The target is a dynein light chain from Phytophthora. Its binding site is a β-strand available for pairing, flanked by a helix and by loops that carry aromatic and acidic side chains. All structures and outcomes described here are computed predictions, not measurements.

Target sequence: EQEYRKISSRPHLKHNDMTAEVCTETIEIITMACDKHVPVKNYEAAAQLIKQSMDKKFGSSWHCFIGEGYGFDISYQQRHMLYLYVGEIGVLVYKC

Starting minibinder, 64 residues: SRERERERIRERLLEQARRLYSPGGPPLEPDSAEIEVEEDAQGRFQARLNARFERAILFFRGTF

Predicted complex (target, then binder):
């Protein structure tokens, strides 16, 4: 039964404005942080880990929003952006 | 001034949060929002937000 939880938590991409290489690594970072912190509902820690990991790997000034909900207004997000769901948790990562 | 810039970052972040749950419609007011903006050793602003909406919560981490 526990082995089936992982399949239902796979990321579902909604919008991607990253190169394929950066996108793949960003998904790995998001997945690791969510696997660690979302089961205990510590979304603050997940957002911090994602932002810090992106800064470390790709340079400074990354931003991360995490929350439950739908319908991000993409018109306010520009450049180097990835928006996806892990289950019902929306994750938006972008660089200014 | 640095304090005015800090206030601009706070307002921009709150506006972004209001619009995240209201695509194409009017901004949605959170029930509560905690916003901290701190200057790091390099003179950049590190920002965090915790906002609560009726049926959802939103968290942010970023550098300005």
């Amino acid at each position: 039964e526990q082995e089936y939880r992982k399949i239902s938590s796979r990321p579902h991409l909604k919008h991607n404005d990253m190169t394929a290489e950066v996108c793949t690594e960003t998904i790995e970072i998001i997945t690791m942080a969510c696997d660690k912190h979302v089961p205990v509902k510590n979304y603050e820690a997940a957002a911090q880990l994602i932002k810090q990991s992106m800064d470390k790997k790709f340079g400074s000034s990354w931003h991360c929003f995490i929350g439950e909900g739908y319908g991000f207004d993409i018109s306010y997000q520009q450049r180097h952006m990835l928006y996806l769901y892990v289950g019902e948790i929306g994750v938006l990562v972008y660089k200014c | 001034s640095r304090e005015r810039e800090r206030e601009r970052i706070r307002e921009r972040l709150l506006e972004q949060a209001r619009r995240l749950y209201s695509p194409g419609g009017p901004p949605l007011e959170p029930d509560s929002a905690e916003i901290e903006v701190e200057e790091d050793a390099q003179g950049r602003f590190q920002a965090r937000l915790n906002a609560r909406f009726e049926r959802a919560i939103l968290f942010f981490r970023g550098t300005f």

The binder's third strand runs along the target strand, with binder F59 and R61 making backbone hydrogen bonds to target I66 and C64. On one side, the binder's first helix covers target F65, F72 and Y76. On the other, binder R48, N50 and R61 meet E44 on the target helix. Each mutant is made from and compared with the reference, the best design so far, which is initially this sequence.

## Mutant 1: T63V

T63V ranks lower than the reference. Binder T63, near the end of the third strand, hydrogen-bonds to target K51 and has a backbone hydrogen bond with target H63. With valine, the binder cannot be placed reliably. Valine is similar in size but lacks the hydroxyl, which suggests that this polar group matters.

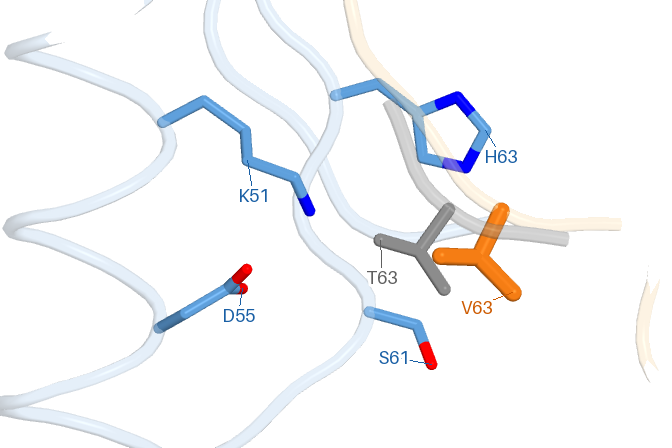
T63V, with the old side chain in gray, the new one in orange and target K51, D55, S61 and H63 in blue. Here and below, any dashes link polar atoms that lie close in one sampled model; the text counts only contacts that most of the models share.

## Mutant 2: T63M

T63M is also predicted to impair binding. Methionine is longer and more flexible, but it is a poor hydrogen-bond partner for target K51, and the complex is again uncertain. Extra reach apparently does not replace the hydroxyl.

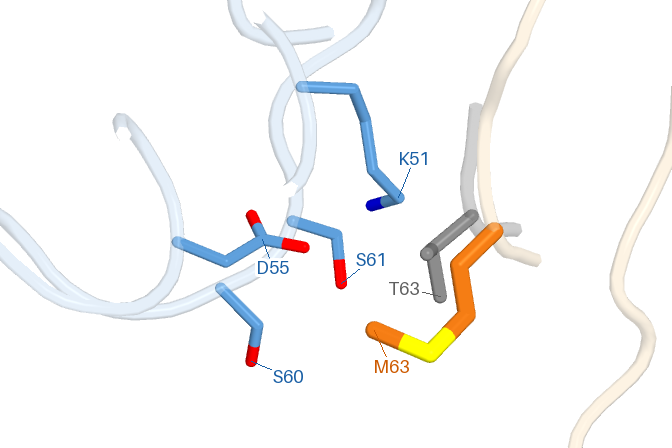
T63M beside target K51, D55, S60 and S61.

## Mutant 3: Y21M+L58F

With Y21M+L58F, the modelled interaction gets weaker. In the reference, binder loop residue Y21 only grazes target G69 and Y70, while L58 on the third strand rests against target F65. The mutant has no dependable placement, and the loss cannot be assigned to either swap.

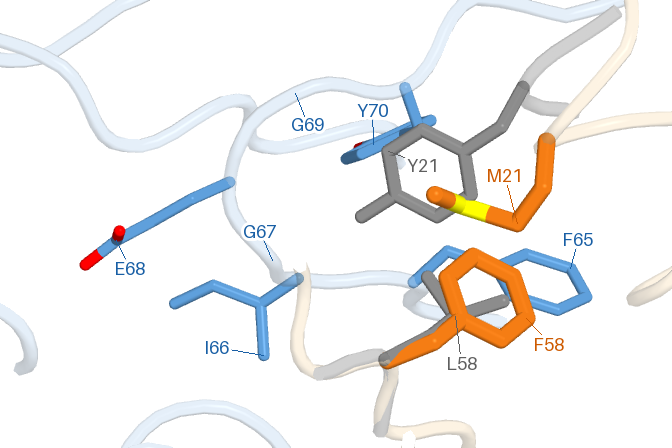
Y21M+L58F with the target segment from F65 to Y70.

## Mutant 4: F60Q

F60Q ranks lower. Binder F60, on the third strand, lays its ring against target H63 and F65. Glutamine offers no comparable flat, nonpolar face, which may be why no convincing complex emerges.

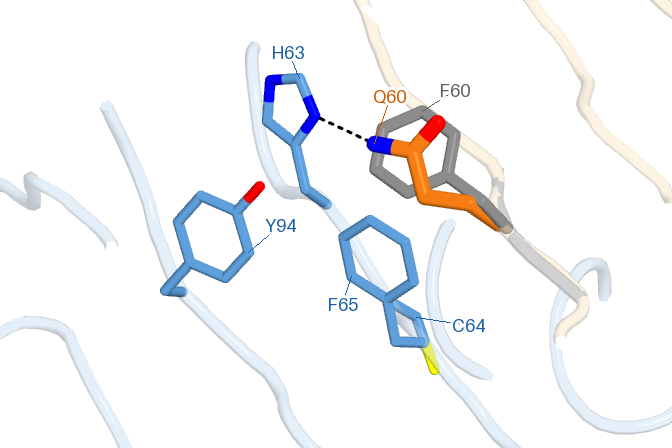
F60Q near target H63, C64, F65 and Y94.

## Mutant 5: L20I+F60Q

L20I+F60Q is predicted to impair binding. Binder L20, in the first helix, normally sits against target F65 and F72, but this mutant's arrangement is too uncertain to read. Since F60Q is unfavorable alone, the result says little about isoleucine.

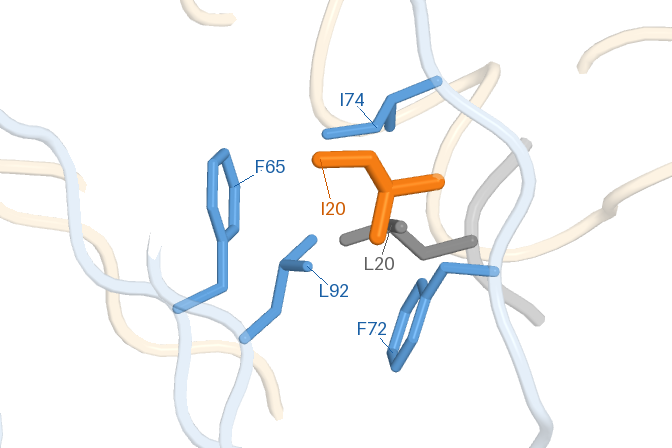
L20I among target F65, F72, I74 and L92.

## Mutant 6: G62E

G62E weakens the modelled interaction, so the starting design remains the reference. Binder G62 on the third strand has only marginal contact with target K51, W62 and H63. Glutamate could in principle pair with the lysine, yet no reliable complex results. There may be too little room for a side chain.

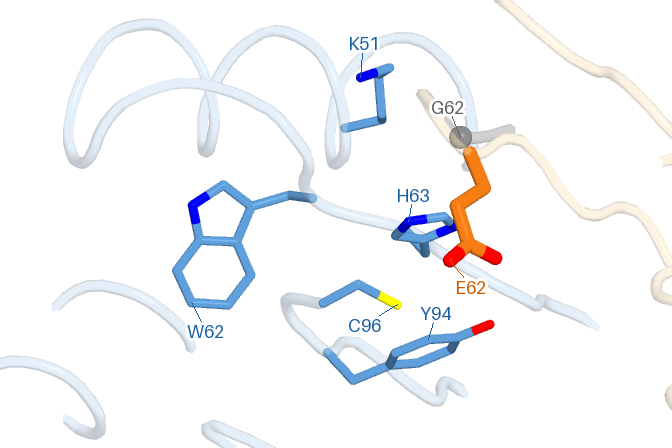
G62E laid onto the earlier design's pose, near target K51, W62, H63, Y94 and C96.

## Mutant 7: I57R

I57R ranks far higher and becomes the reference. Isoleucine at this third-strand position only skims target I66, G67 and E68. Arginine forms a backbone-to-backbone hydrogen bond with E68, extending the strand pairing. A positive side chain plausibly suits this acidic neighborhood, although the new bond involves only main-chain atoms and does not itself explain why arginine is preferred.

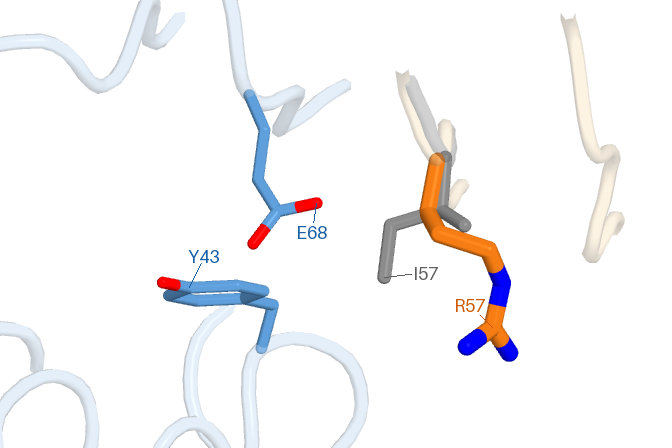
I57R with target Y43 and E68.

## Mutant 8: F59T

F59T ranks about the same and is not carried forward. Threonine keeps the backbone bond to target I66 and the contact with Y43 and I66. It gives up contact with target E44, while binder R57 settles against target Y43. The backbone pairing seems to matter more here than the ring.

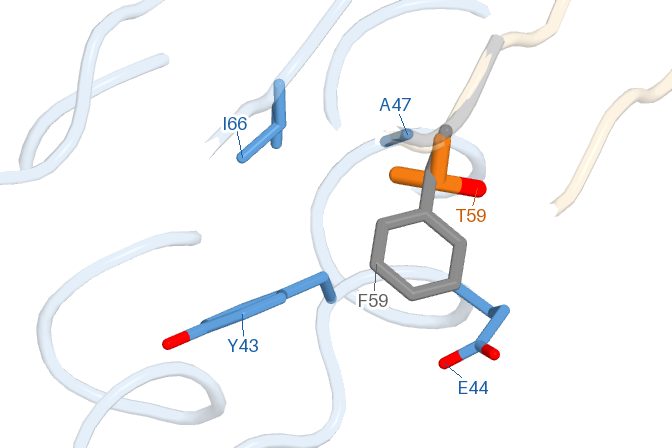
F59T beside target Y43, E44, A47 and I66.

## Mutant 9: Q16Y+F60Y

Q16Y+F60Y is predicted to improve binding, and both swaps join the reference. In the binder's first helix, Q16 touches target F65, whereas Y16 also reaches Y76 and L92. Binder Y60 keeps a ring against target H63 and F65, loses contact with C64 and adds a hydrogen bond to H63. Either the wider coverage or the new bond could account for the gain.

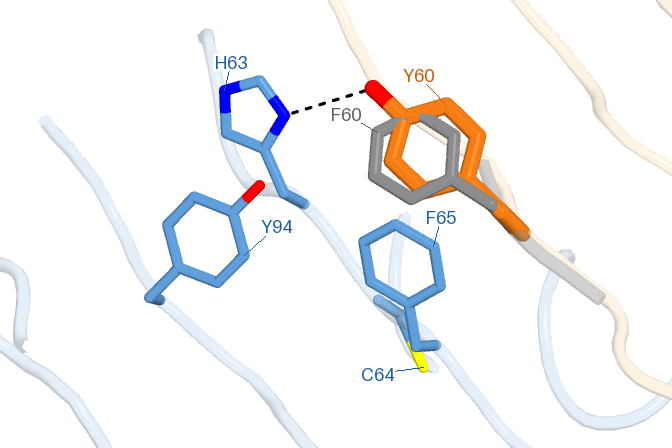
F60Y with target H63, C64, F65 and Y94.

## Mutant 10: N50R

N50R makes the modelled interaction much weaker. On the binder's second strand, N50 hydrogen-bonds to target E44. Arginine turns this into a salt bridge, but neighboring binder R48 loses its own bridge to E44. Binder R57 gains one to target E68 without rescuing the design. A likely reading is that E44, already served by binder R48 and R61, cannot accommodate another bulky positive group.

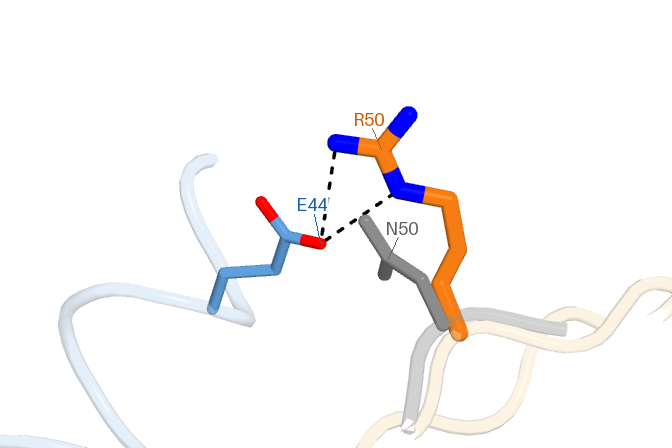
N50R and target E44.

## Mutant 11: Y60E

Y60E ranks far lower. It removes the tyrosine that lies against target H63 and F65 and hydrogen-bonds to H63, and the binder's position becomes uncertain. As with glutamine, a polar side chain without a ring seems ill suited to this patch, and burying a charge may add to the cost.

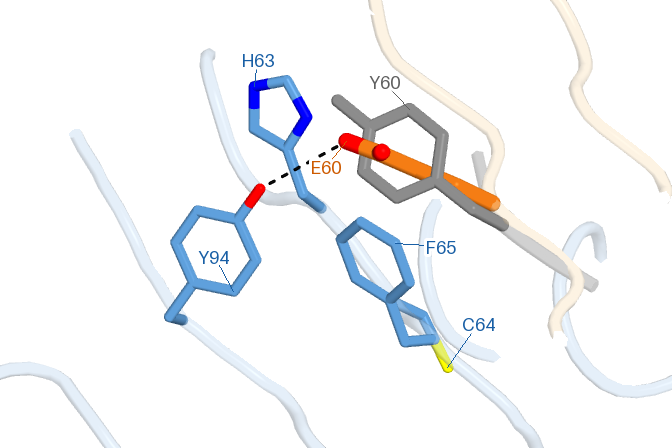
Y60E near target H63, C64, F65 and Y94.

## Mutant 12: L13R+F59Y

L13R+F59Y is predicted to impair binding severely. Binder L13, in the first helix, only brushes target F65 in the reference. R13 instead forms a salt bridge with target D35, and the binder sits differently. Y59 retains the phenylalanine's contacts with target Y43, E44 and I66. That casts suspicion on R13, though neither swap is tested alone.

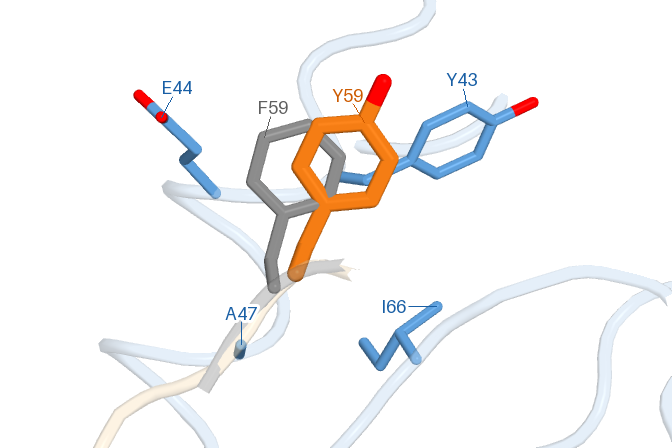
F59Y beside target Y43, E44, A47 and I66.

## Mutant 13: A56R

With A56R, the modelled interaction gets stronger, and this mutant becomes the reference. Alanine, early in the third strand, hardly reaches target E68. Arginine lies along it and hydrogen-bonds to the backbone of target Y70. Binder R57 also gains a salt bridge to E68 and contact with target Y43, and binder Y21 meets target G71. The longer side chain appears to help seat this whole end of the interface.

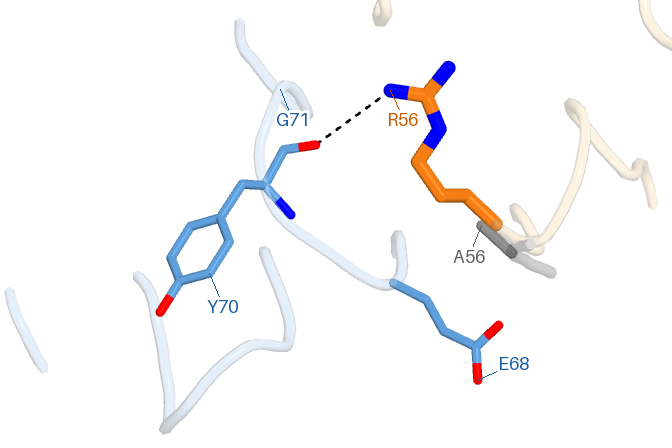
A56R with target E68, Y70 and G71.

## Mutant 14: F59M+R61K

F59M+R61K leaves predicted binding essentially unchanged, and the reference stands. Methionine preserves the contacts with target Y43, E44 and I66. Lysine, like arginine, stretches along the target helix, bridges to E44 and keeps the backbone bond to C64. It adds a hydrogen bond to target Q48, while binder N50 loses its bond to E44. Both third-strand positions seem to accept substitutes that do the same job.

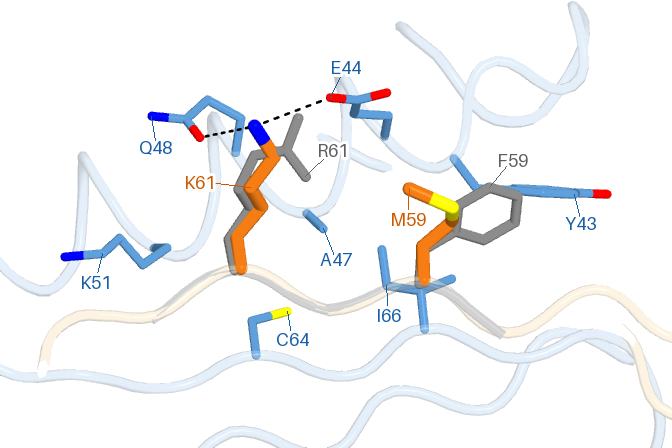
F59M+R61K among target Y43, E44, Q48, K51, C64 and I66.

## Mutant 15: Y16E+R57V

Y16E+R57V ranks lower. Binder E16 trades the ring's contact with target F65 and Y76 for a hydrogen bond to Y94. V57 still touches target Y43 and pairs with the backbone of E68, but cannot form the salt bridge. Binder R56 also loses its bond to target Y70. Lost packing and lost charge pairing may both contribute.

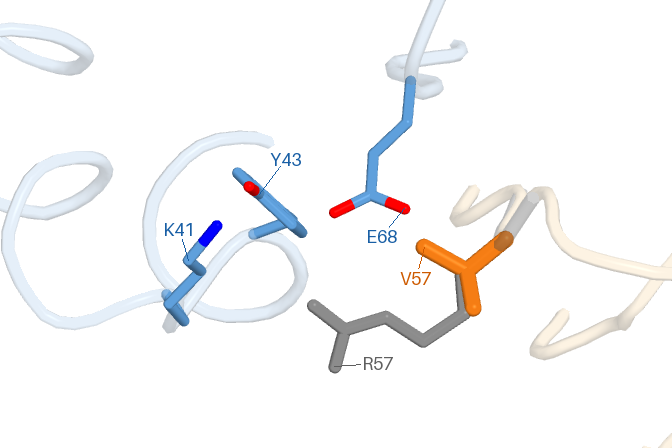
R57V near target K41, Y43 and E68.

## Mutant 16: Y16H+R57P

Y16H+R57P is predicted to impair binding. Binder H16 stays against target F65 but meets Y94 in place of Y76. P57 touches target E68 without the backbone bonding or salt bridge, as expected of a residue with neither an amide hydrogen nor a charge. Binder Y21 and R56 also lose their packing against target G71 and E68, respectively. Each swap's share is unresolved.

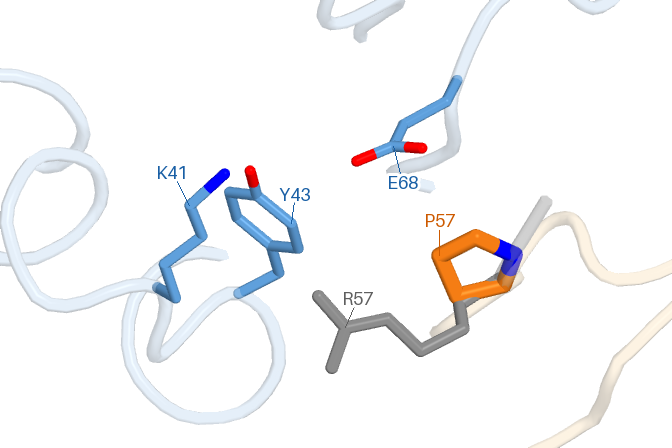
R57P near target K41, Y43 and E68.

## Mutant 17: Y60M+T63K

Y60M+T63K greatly weakens the modelled interaction. The swaps remove the binder's hydroxyl-bearing partners for target H63 and K51, and no trustworthy arrangement remains. Methionine lacks the ring, and lysine would bring a like charge near K51, so either could be responsible.

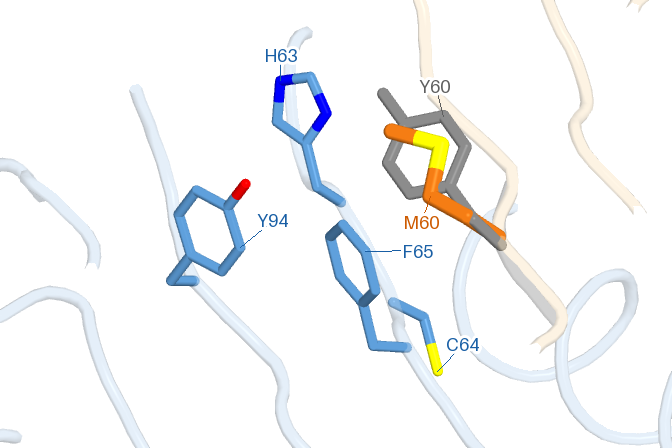
Y60M with target H63, C64, F65 and Y94.

## Mutant 18: Y21V+T63W

Y21V+T63W ranks far lower. In the current reference, binder Y21 nestles against target G67, G71 and F72 and hydrogen-bonds to the backbone of E68, whereas valine contacts only Y70. W63 loses the bond to target K51 and makes little contact despite its size. Elsewhere, binder N50 and R61 lose their polar links to target E44, and binder F64 leaves target H63. New contacts from binder L20 and P23 apparently do not compensate for this widespread disruption, which could stem from either swap.

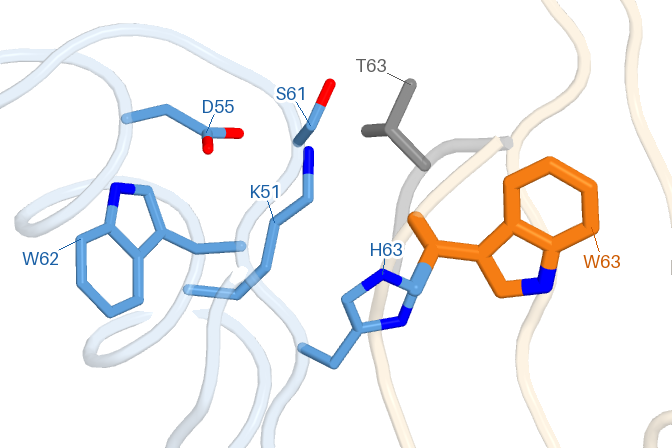
T63W beside target K51, D55, S61, W62 and H63.

## Mutant 19: S22D+Y60L

S22D+Y60L is predicted to impair binding sharply. Binder loop residue S22 has only a glancing contact with target S75, and aspartate finds no lasting partner. L60 still meets target F65 but lets go of H63. Among other shifts, binder Y16 loses target Y76 and binder L20 loses its backbone bond to target D73. The result fits a preference for a ring at position 60, though S22D may contribute.

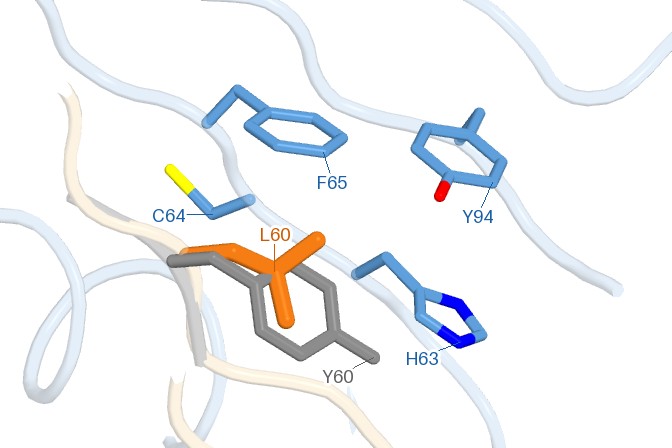
Y60L with target H63, C64, F65 and Y94.

## What this target wants

The best design overall is mutant 13, which carries Q16Y+A56R+R57 in its interface together with Y60; relative to the start, the swaps are Q16Y+A56R+I57R+F60Y. It ranks far higher than the start, and its interface is predicted with confidence.

Final sequence: SRERERERIRERLLEYARRLYSPGGPPLEPDSAEIEVEEDAQGRFQARLNARFERRRLFYRGTF

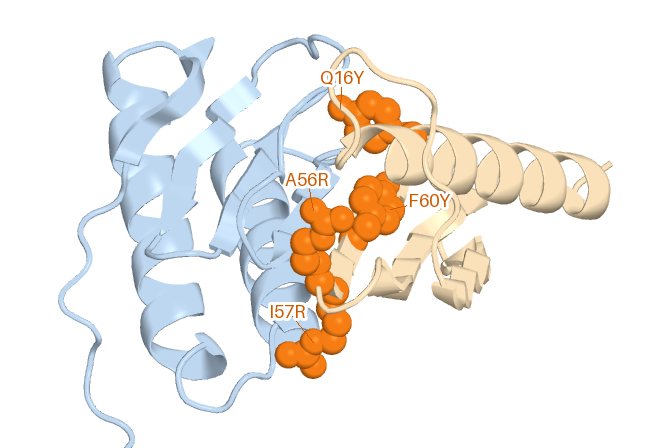
The whole final complex, with the target in pale blue, the binder in pale orange and the side chains that differ from the start as orange spheres.

The predictions favor a binder strand whose positions 57, 59 and 61 pair with the backbone of target E68, I66 and C64. At the E68 end, they favor arginine at binder positions 56 and 57, each supported by a single swap. Binder position 60 does best with an aromatic ring against target H63 and F65, and position 63 with threonine, whose hydroxyl can engage target K51. Position 59 is more permissive, accepting threonine, or methionine alongside lysine at 61.

Beside the strand, the favored design covers target F65, F72 and Y76 with binder Y16, L20, Y21 and L58, although the evidence for these aromatic and nonpolar residues comes only from paired swaps. Target E44 appears well served by binder R48, R61 and a neutral N50.

The predictions argue against glutamine or glutamate at binder position 60, nonpolar replacements at 63, glutamate in place of G62 and arginine at 50. Less directly, they disfavor aliphatic residues at 60 and proline at 57. They also give little reason to add a salt bridge if it displaces an existing one or comes with a shift in how the binder sits.